The target is a winged helix-turn-helix domain-containing protein from Streptomyces shenzhenensis: MTDGHRPAGRLALHPDTRAVTLDGRTVRLSRKEFQLLALFVAEPDTVHTAAELVRRVWHAPPLPEAGPAVDVEVARLRAKLGFPPFLHGRRGAGYRLDASALSEAGPADAEGADPE

The starting binder is a nanobody, numbered sequentially along its chain: QVQLQESGGGLVQAGDSLRLSCAASGRTSSIYAMGWFRQAPGKEREFVAGIRWRDGSTHYADFVKGRFTISRDNVKNTVYLQMNSLKPEDTAVYYCAAQLVSVDLTYLDFYAYWGQGTQVTVSS

Structure prediction before any mutation:
């Protein structure tokens, strides 16, 4: 059995085009979606509060009314990426990228693939 | 968490060689690529060389012009930068850094972990 089911670079980012490749699927992200993902990737395993994200991504004061915009953008990011297992968190609790989940490529097929 | 520790810096003369080392510890299985950056006084940090963990593929900044070689020791979880034919303009603090995702090795903003840096000083 071959070991080709764990490609290097399971998550690939292309900043010039804001494109992301995940498990062979490429999608284009909006500016905010890409900025959020880039921040999560650069600071993994850390909970990022909505207040922090408003300040760092929106460059705005972290007023309470700004939090829903963050939640909307993270939801869009998750949906575009197919609800990846490495993006954790929910409204009110903040968001985190689980670095250990980046190395876990889900099996794309079942023809004798080594399941993880 | 990954910890990175550089070593091997020092004071040398133009034309000399140095080898920098970067030892990685902690959750090193998450590392996708390692890179070297440098920062001279009053300058922005700039990419020097990078190596992808699995296949060993490398990329070098144009100013390297074959003078530097990046390599990896799989057993020691250590990355090296062999710097030959050093010039005074190579004087800088050299930083080791690690990426956790596939992205252009030259993008400083995508390195999640950084060492403290090691000083390289090249006198004329």
């Amino acid at each position: 059995m071959t070991d080709g089911h764990r490609p290097a670079g399971r998550l690939a980012l292309h900043p010039d085009t804001r494109a992301v490749t995940l498990d062979g699927r490429t999608v284009r992200l909006s500016r905010k979606e890409f900025q959020l993902l880039a921040l999560f990737v650069a600071e993994p395993d850390t909970v990022h509060t909505a207040a922090e994200l408003v300040r760092r991504v929106w460059h705005a004061p972290p007023l309470p009314e700004a939090g829903p915009a963050v939640d909307v953008e993270v939801a869009r990011l998750r949906a575009k990426l197919g609800f990846p297992p490495f993006l954790h968190g929910r409204r009110g609790a903040g968001y985190r990228l689980d670095a250990s989940a980046l190395s876990e490529a889900g099996p794309a097929d079942a023809e004798g693939a080594d399941p993880e | 968490q990954v910890q990175l520790q550089e070593s091997g810096g020092g004071l040398v003369q133009a034309g000399d060689s140095l080898r920098l080392s970067c030892a990685a510890s902690g959750r090193t299985s998450s590392i996708y690529a390692m890179g070297w950056f440098r920062q001279a006084p009053g300058k922005e940090r700039e990419f020097v060389a990078g190596i992808r963990w699995r296949d060993g593929s490398t990329h070098y900044a144009d100013f390297v012009k074959g003078r530097f070689t990046i390599s990896r020791d799989n057993v020691k979880n250590t990355v090296y930068l062999q710097m030959n034919s050093l010039k005074p303009e190579d004087t800088a603090v050299y930083y080791c850094a690690a990426q956790l995702v596939s992205v252009d090795l030259t993008y400083l903003d995508f390195y999640a972990y950084w060492g403290q840096g090691t000083q390289v000083t090249v006198s004329s």

The site combines a short target strand, L11 to L13, with nearby P15, helical A38 and V41, and loop residue P44. The binder's CDR3 pairs with the strand and covers this largely nonpolar surface. All structures and binding outcomes here are computed, and none has been measured.

## Design 1: position 27

Once R to Q at position 27 is made, the predicted interaction is preserved. This CDR1 residue gives up a salt bridge with target D45 and rests on target S100 as the pose shifts, so the bridge seems dispensable. The starting design remains the incumbent.

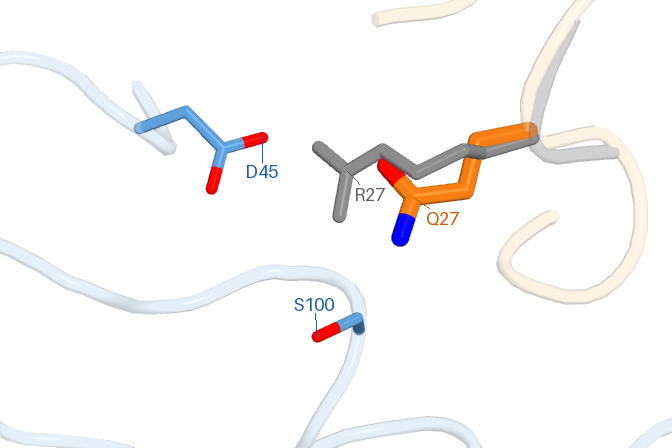
R to Q at position 27 near target D45 and S100, with the old binder overlaid on the new pose, the old side chain gray, the new orange and the target blue. Here and below, any dashes link polar atoms that lie close in one sampled model; the text follows the consensus of the predictions, so the two can differ.

## Design 2: positions 30 and 54

With S to T at position 30 and R to K at position 54, the interface is plausibly as stable as before in the model. The pose shifts: T30 grazes target A99 and S103, while K54 in CDR2 loses arginine's faint contact with target R6 and A8. These conservative, peripheral swaps are not kept.

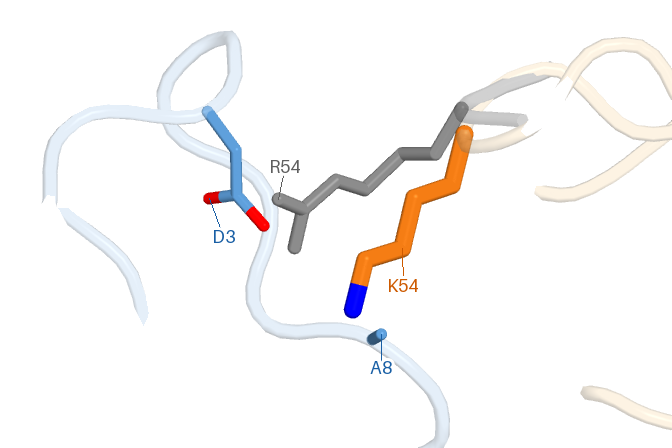
R to K at position 54 near target D3 and A8, with the old binder overlaid on the new pose.

## Design 3: positions 30 and 103

Predicted affinity after S to Y at position 30 and V to T at position 103 stands below the incumbent's. Y30 reaches target S100 and E104, and T103 hydrogen-bonds to target L13's backbone. But the pose shifts, position 103 leaves target P15, and binder Y107 loses its hydrogen bond to target D16. A hydroxyl may suit this nonpolar spot poorly, though either swap could be responsible.

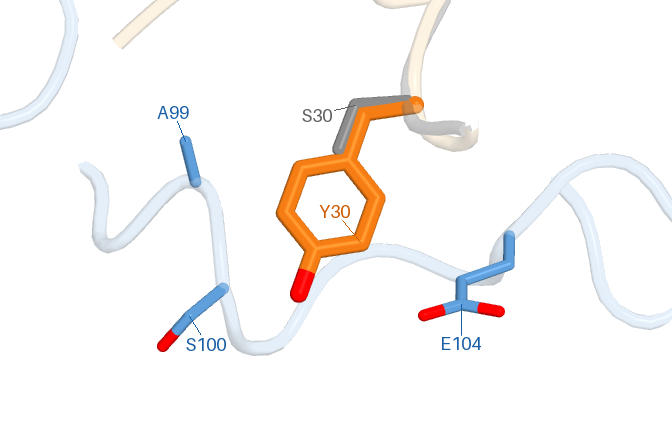
S to Y at position 30 near target A99, S100 and E104, with the old binder overlaid on the new pose.

## Design 4: positions 32 and 102

In silico, Y to L at position 32 with S to Y at position 102 should raise affinity. L32 settles against target A8 and G9, where tyrosine had no stable contact. Y102 retains serine's backbone pairing with target L11 and L13 and its packing on A12. The added nonpolar surface may help, but the credit is shared. Both swaps carry forward.

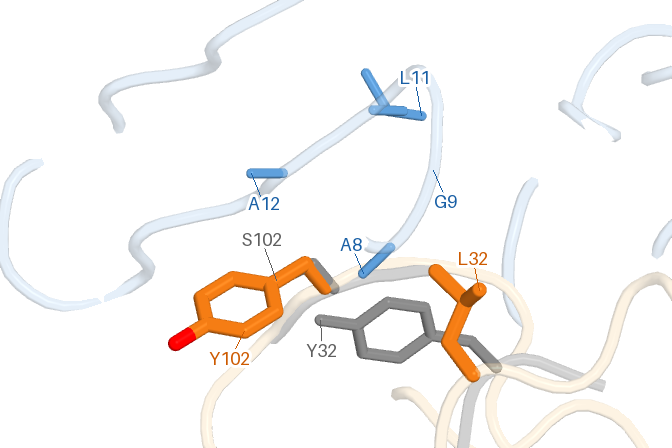
Y to L at position 32 and S to Y at position 102, with target A8, G9, L11 and A12.

## Design 5: position 100

The computed outcome for L to F at position 100 is a gain. Leucine contacts only target P44, whereas the ring also reaches V41, L97, A99 and L102, apparently filling a hydrophobic hollow in this pose. This becomes the incumbent.

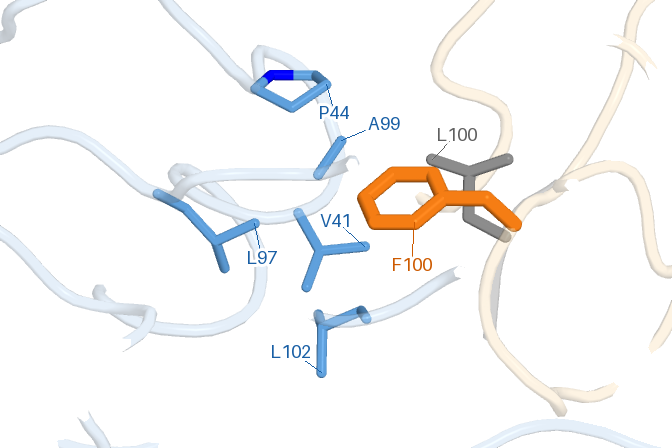
L to F at position 100 among target V41, P44, L97, A99 and L102.

## Design 6: positions 32, 52, 55 and 113

Once L to M at position 32, R to M at 52, D to L at 55 and Y to R at 113 are made, the predicted interaction is severely undermined. Previously L32 lay on target A8 and G9, Y113 lay on target P44, and the CDR2 pair only brushed the target's ends. No reliable pose emerges to show which swap hurts.

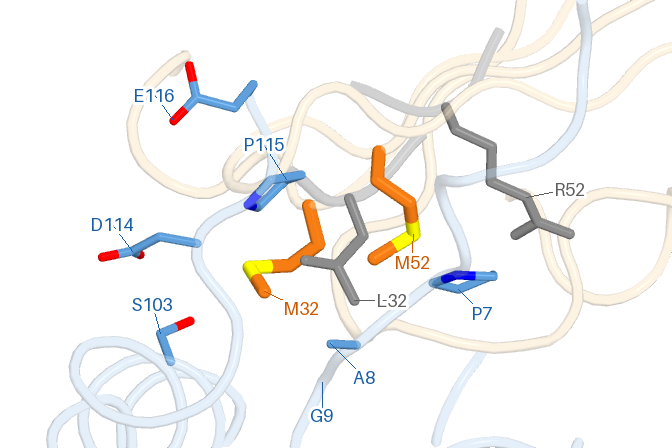
L to M at position 32 and R to M at position 52, with target residues including A8, G9 and P115.

## Design 7: position 27

The modelled interface after R to L at position 27 is plausibly as stable as before. In the incumbent, R27 already rests on target S100, and leucine does likewise, again suggesting that charge matters little here. Arginine stays.

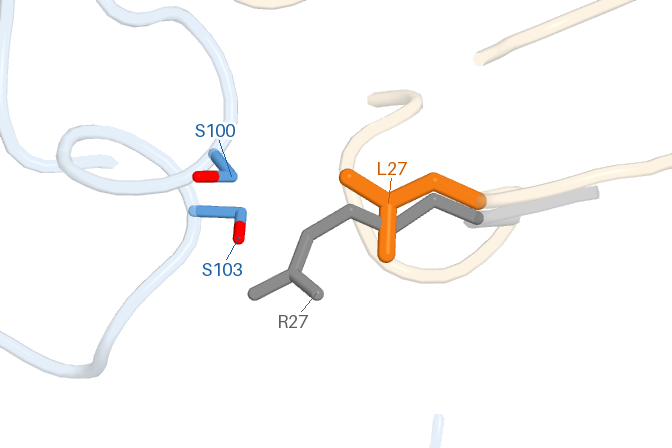
R to L at position 27 beside target S100 and S103.

## Design 8: position 107

Predicted affinity after Y to D at position 107 falls below the incumbent's. Tyrosine covers target P15 and hydrogen-bonds to D16, and aspartate does neither. A short acid offers proline little surface and may be repelled by D16.

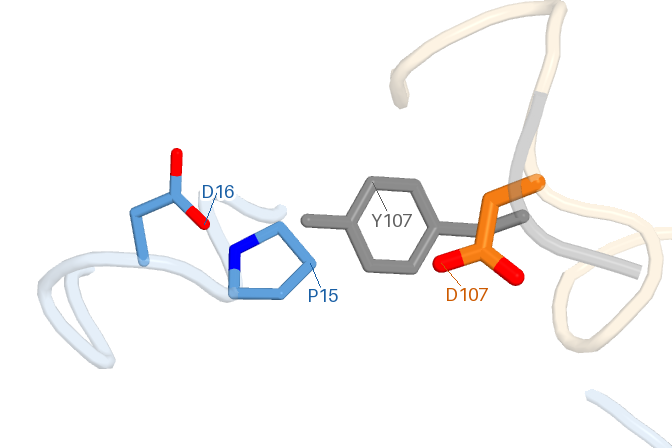
Y to D at position 107 beside target P15 and D16.

## Design 9: positions 55, 100, 103 and 110

In silico, D to K at position 55, F to M at 100, V to S at 103 and F to W at 110 should sharply lower affinity. The model cannot place this binder reliably. Three swaps alter residues covering the target's nonpolar patch, including L13, P15 and P44, which may be too much disturbance at once.

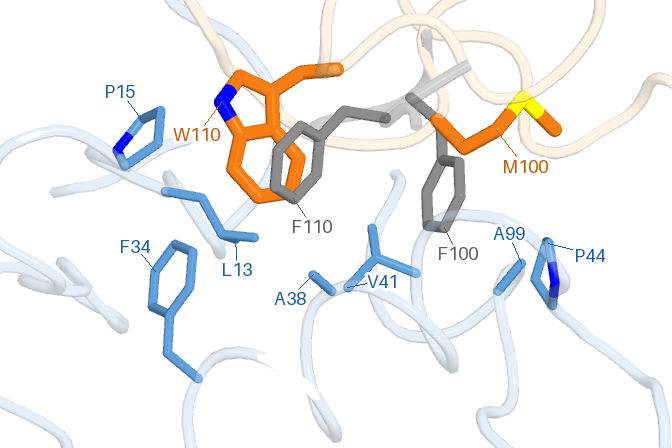
F to W at position 110 and F to M at position 100, with target residues including L13, P15, A38 and P44.

## Design 10: position 107

The computed outcome for Y to L at position 107 is a wash. Leucine keeps the packing on target P15 without the hydrogen bond to D16. Set beside aspartate, this suggests the bond is expendable, while uncovering the proline or adding negative charge is costly. Tyrosine stays.

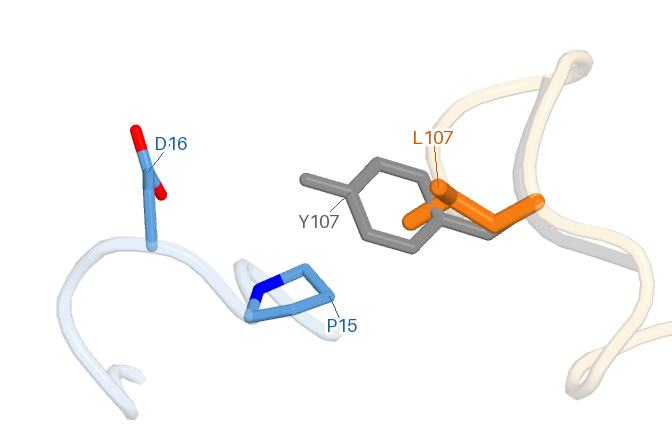
Y to L at position 107 beside target P15 and D16.

## Design 11: positions 32 and 110

Once L to Y at position 32 and F to L at position 110 are made, the predicted interaction is greatly weakened. The pose shifts, and position 32 leaves target A8 and G9 for E104. L110 holds target L13 and A38 but loses P15 and F34. Losing packing at both places may explain the drop, though neither swap is isolated.

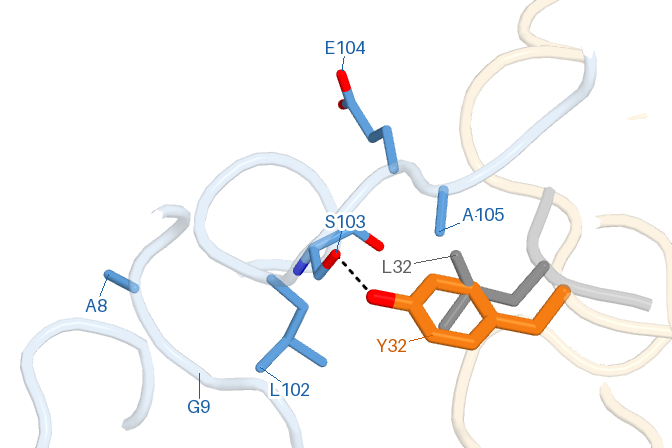
L to Y at position 32, with target residues including A8, G9 and E104.

## Design 12: positions 55, 104, 105 and 107

The modelled interface after D to K at position 55, D to V at 104, L to D at 105 and Y to D at 107 is plausibly far less stable. There is no trustworthy pose. The first three positions had little or no target contact, and D107 was unfavorable alone, but the contacts do not explain so large a drop.

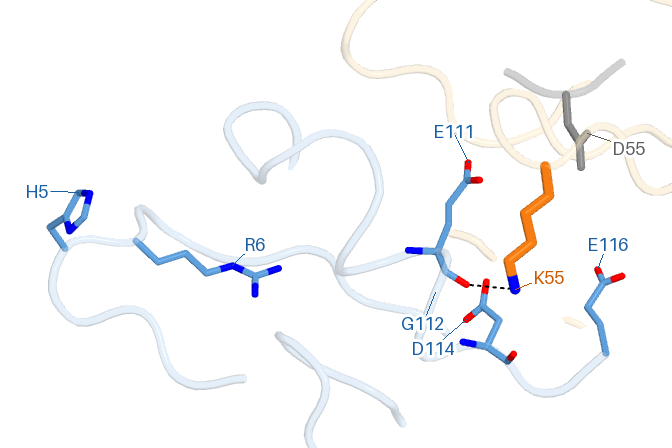
D to K at position 55, with target residues including H5, R6 and E116.

## Design 13: positions 100 and 109

Predicted affinity after F to Q at position 100 and D to S at position 109 stands far below the incumbent's, with no dependable pose. D109 only skimmed target A38 and A42, while F100 occupied the hydrophobic hollow. A polar amide there is the likelier culprit, though this is an inference.

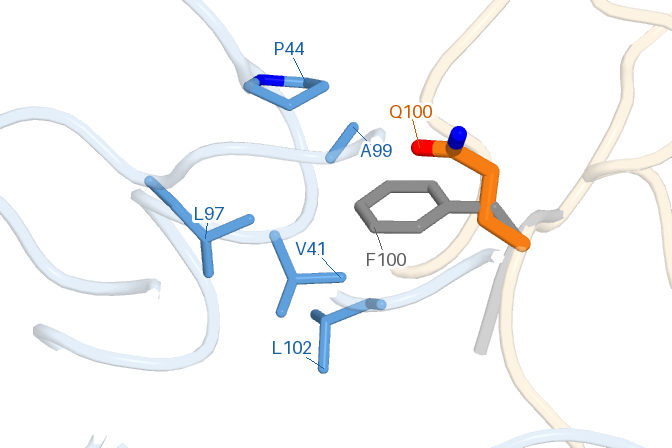
F to Q at position 100, overlaid on the earlier pose among target V41, P44, L97, A99 and L102.

## Design 14: positions 27, 29, 32 and 100

In silico, R to Q at position 27, S to R at 29, L to Y at 32 and F to I at 100 should raise affinity. The three CDR1 residues touch only lightly: Q27 at target D45 and S100, R29 at S103, and Y32 at R10 and L11. I100 stays hydrophobic but retains only target P44, while binder A112 gains target A42. These contacts do not readily explain the improvement. All four swaps enter the incumbent.

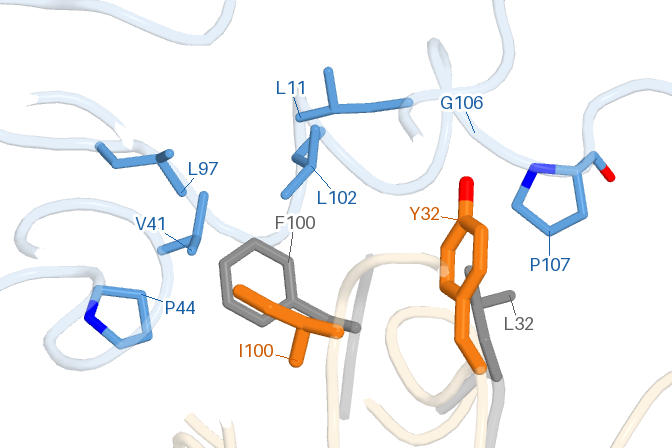
F to I at position 100 and L to Y at position 32, with target residues including L11, V41 and P44.

## Design 15: position 112

The computed outcome for A to G at position 112 is a loss. Alanine's methyl group sits against target A42 and P44, which glycine merely grazes. The missing packing, and perhaps a looser CDR3 backbone, probably account for it.

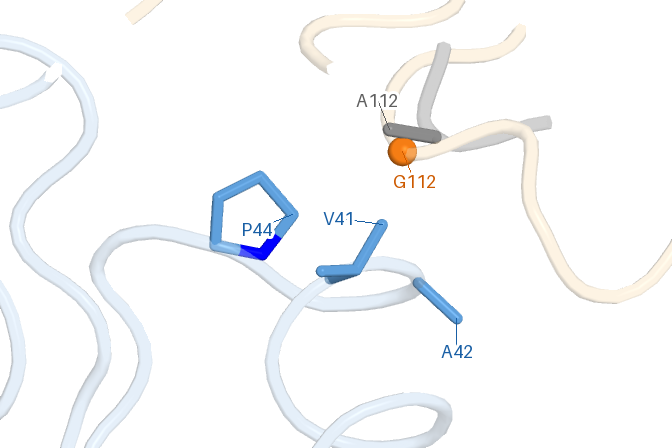
A to G at position 112 beside target V41, A42 and P44.

## Design 16: positions 30 and 107

Once S to R at position 30 and Y to K at position 107 are made, the predicted interaction is preserved. In a shifted pose, position 30 trades a hydrogen bond to target A99's backbone for bonds at S100 and L102, and both R30 and R29 form salt bridges with target E104. K107, however, abandons target P15 and D16. The changes may cancel, and neither is kept.

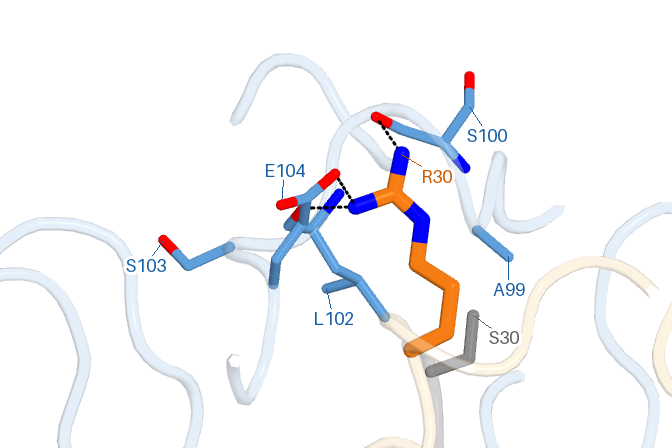
S to R at position 30, with target A99, S100, L102, S103 and E104.

## Design 17: position 110

The modelled interface after F to L at position 110 is plausibly more stable, and the swap is kept. Phenylalanine contacts target L13, P15, F34 and A38, but leucine only A38, so direct packing does not explain the gain. A smaller side chain may let the binder settle differently. Design 11 also carried L110 and Y32, so the effect seems to depend on other positions.

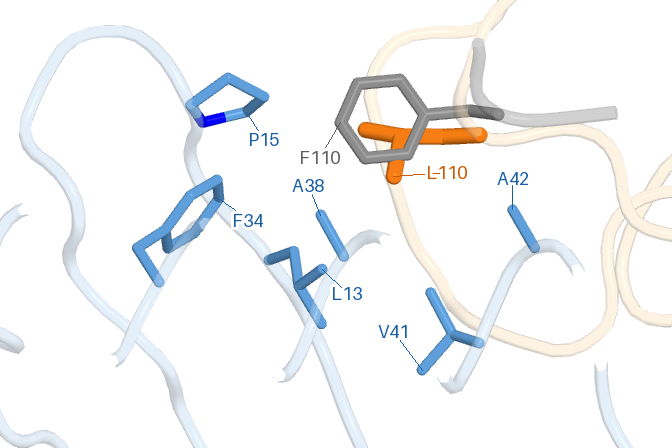
F to L at position 110, with target residues including L13, P15, F34 and A38.

## What the target asks of a binder

Design 17 is the best overall, with a confidently modelled interface and predicted binding far better than at the start: QVQLQESGGGLVQAGDSLRLSCAASGQTRSIYAMGWFRQAPGKEREFVAGIRWRDGSTHYADFVKGRFTISRDNVKNTVYLQMNSLKPEDTAVYYCAAQIVYVDLTYLDLYAYWGQGTQVTVSS

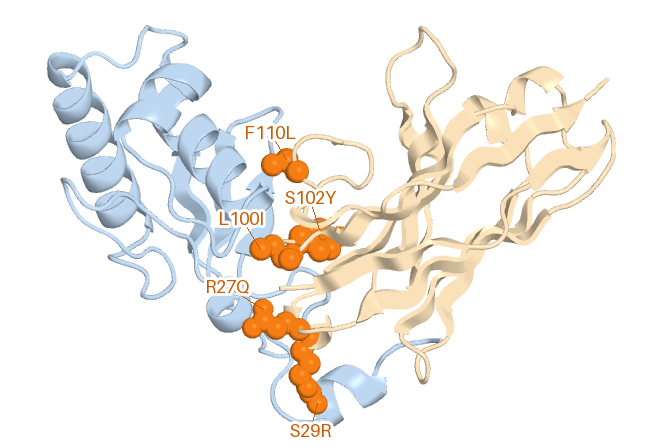
The final complex, with the target pale blue, the binder pale orange and side chains differing from the start as orange spheres.

The predictions favor an interface carried by CDR3. Binder Y102 pairs its backbone with target L11 and L13 and packs against P7, A8 and A12, flanked by nonpolar V101 and V103. Position 100 suits a hydrophobic side chain against target P44, either F or I depending on context. Position 107 suits Y or L over target P15, position 110 suits L against target A38 in the final setting, and position 112 prefers alanine to glycine.

The rim is more polar. In the final model, binder Y32 hydrogen-bonds to the backbone of target R10 and L102, and binder R54 forms a salt bridge with target E104. Position 27 tolerates R, Q or L.

The predictions argue against aspartate at 107 and glycine at 112 and, less certainly because those swaps came with others, against polar residues at 100 or 103.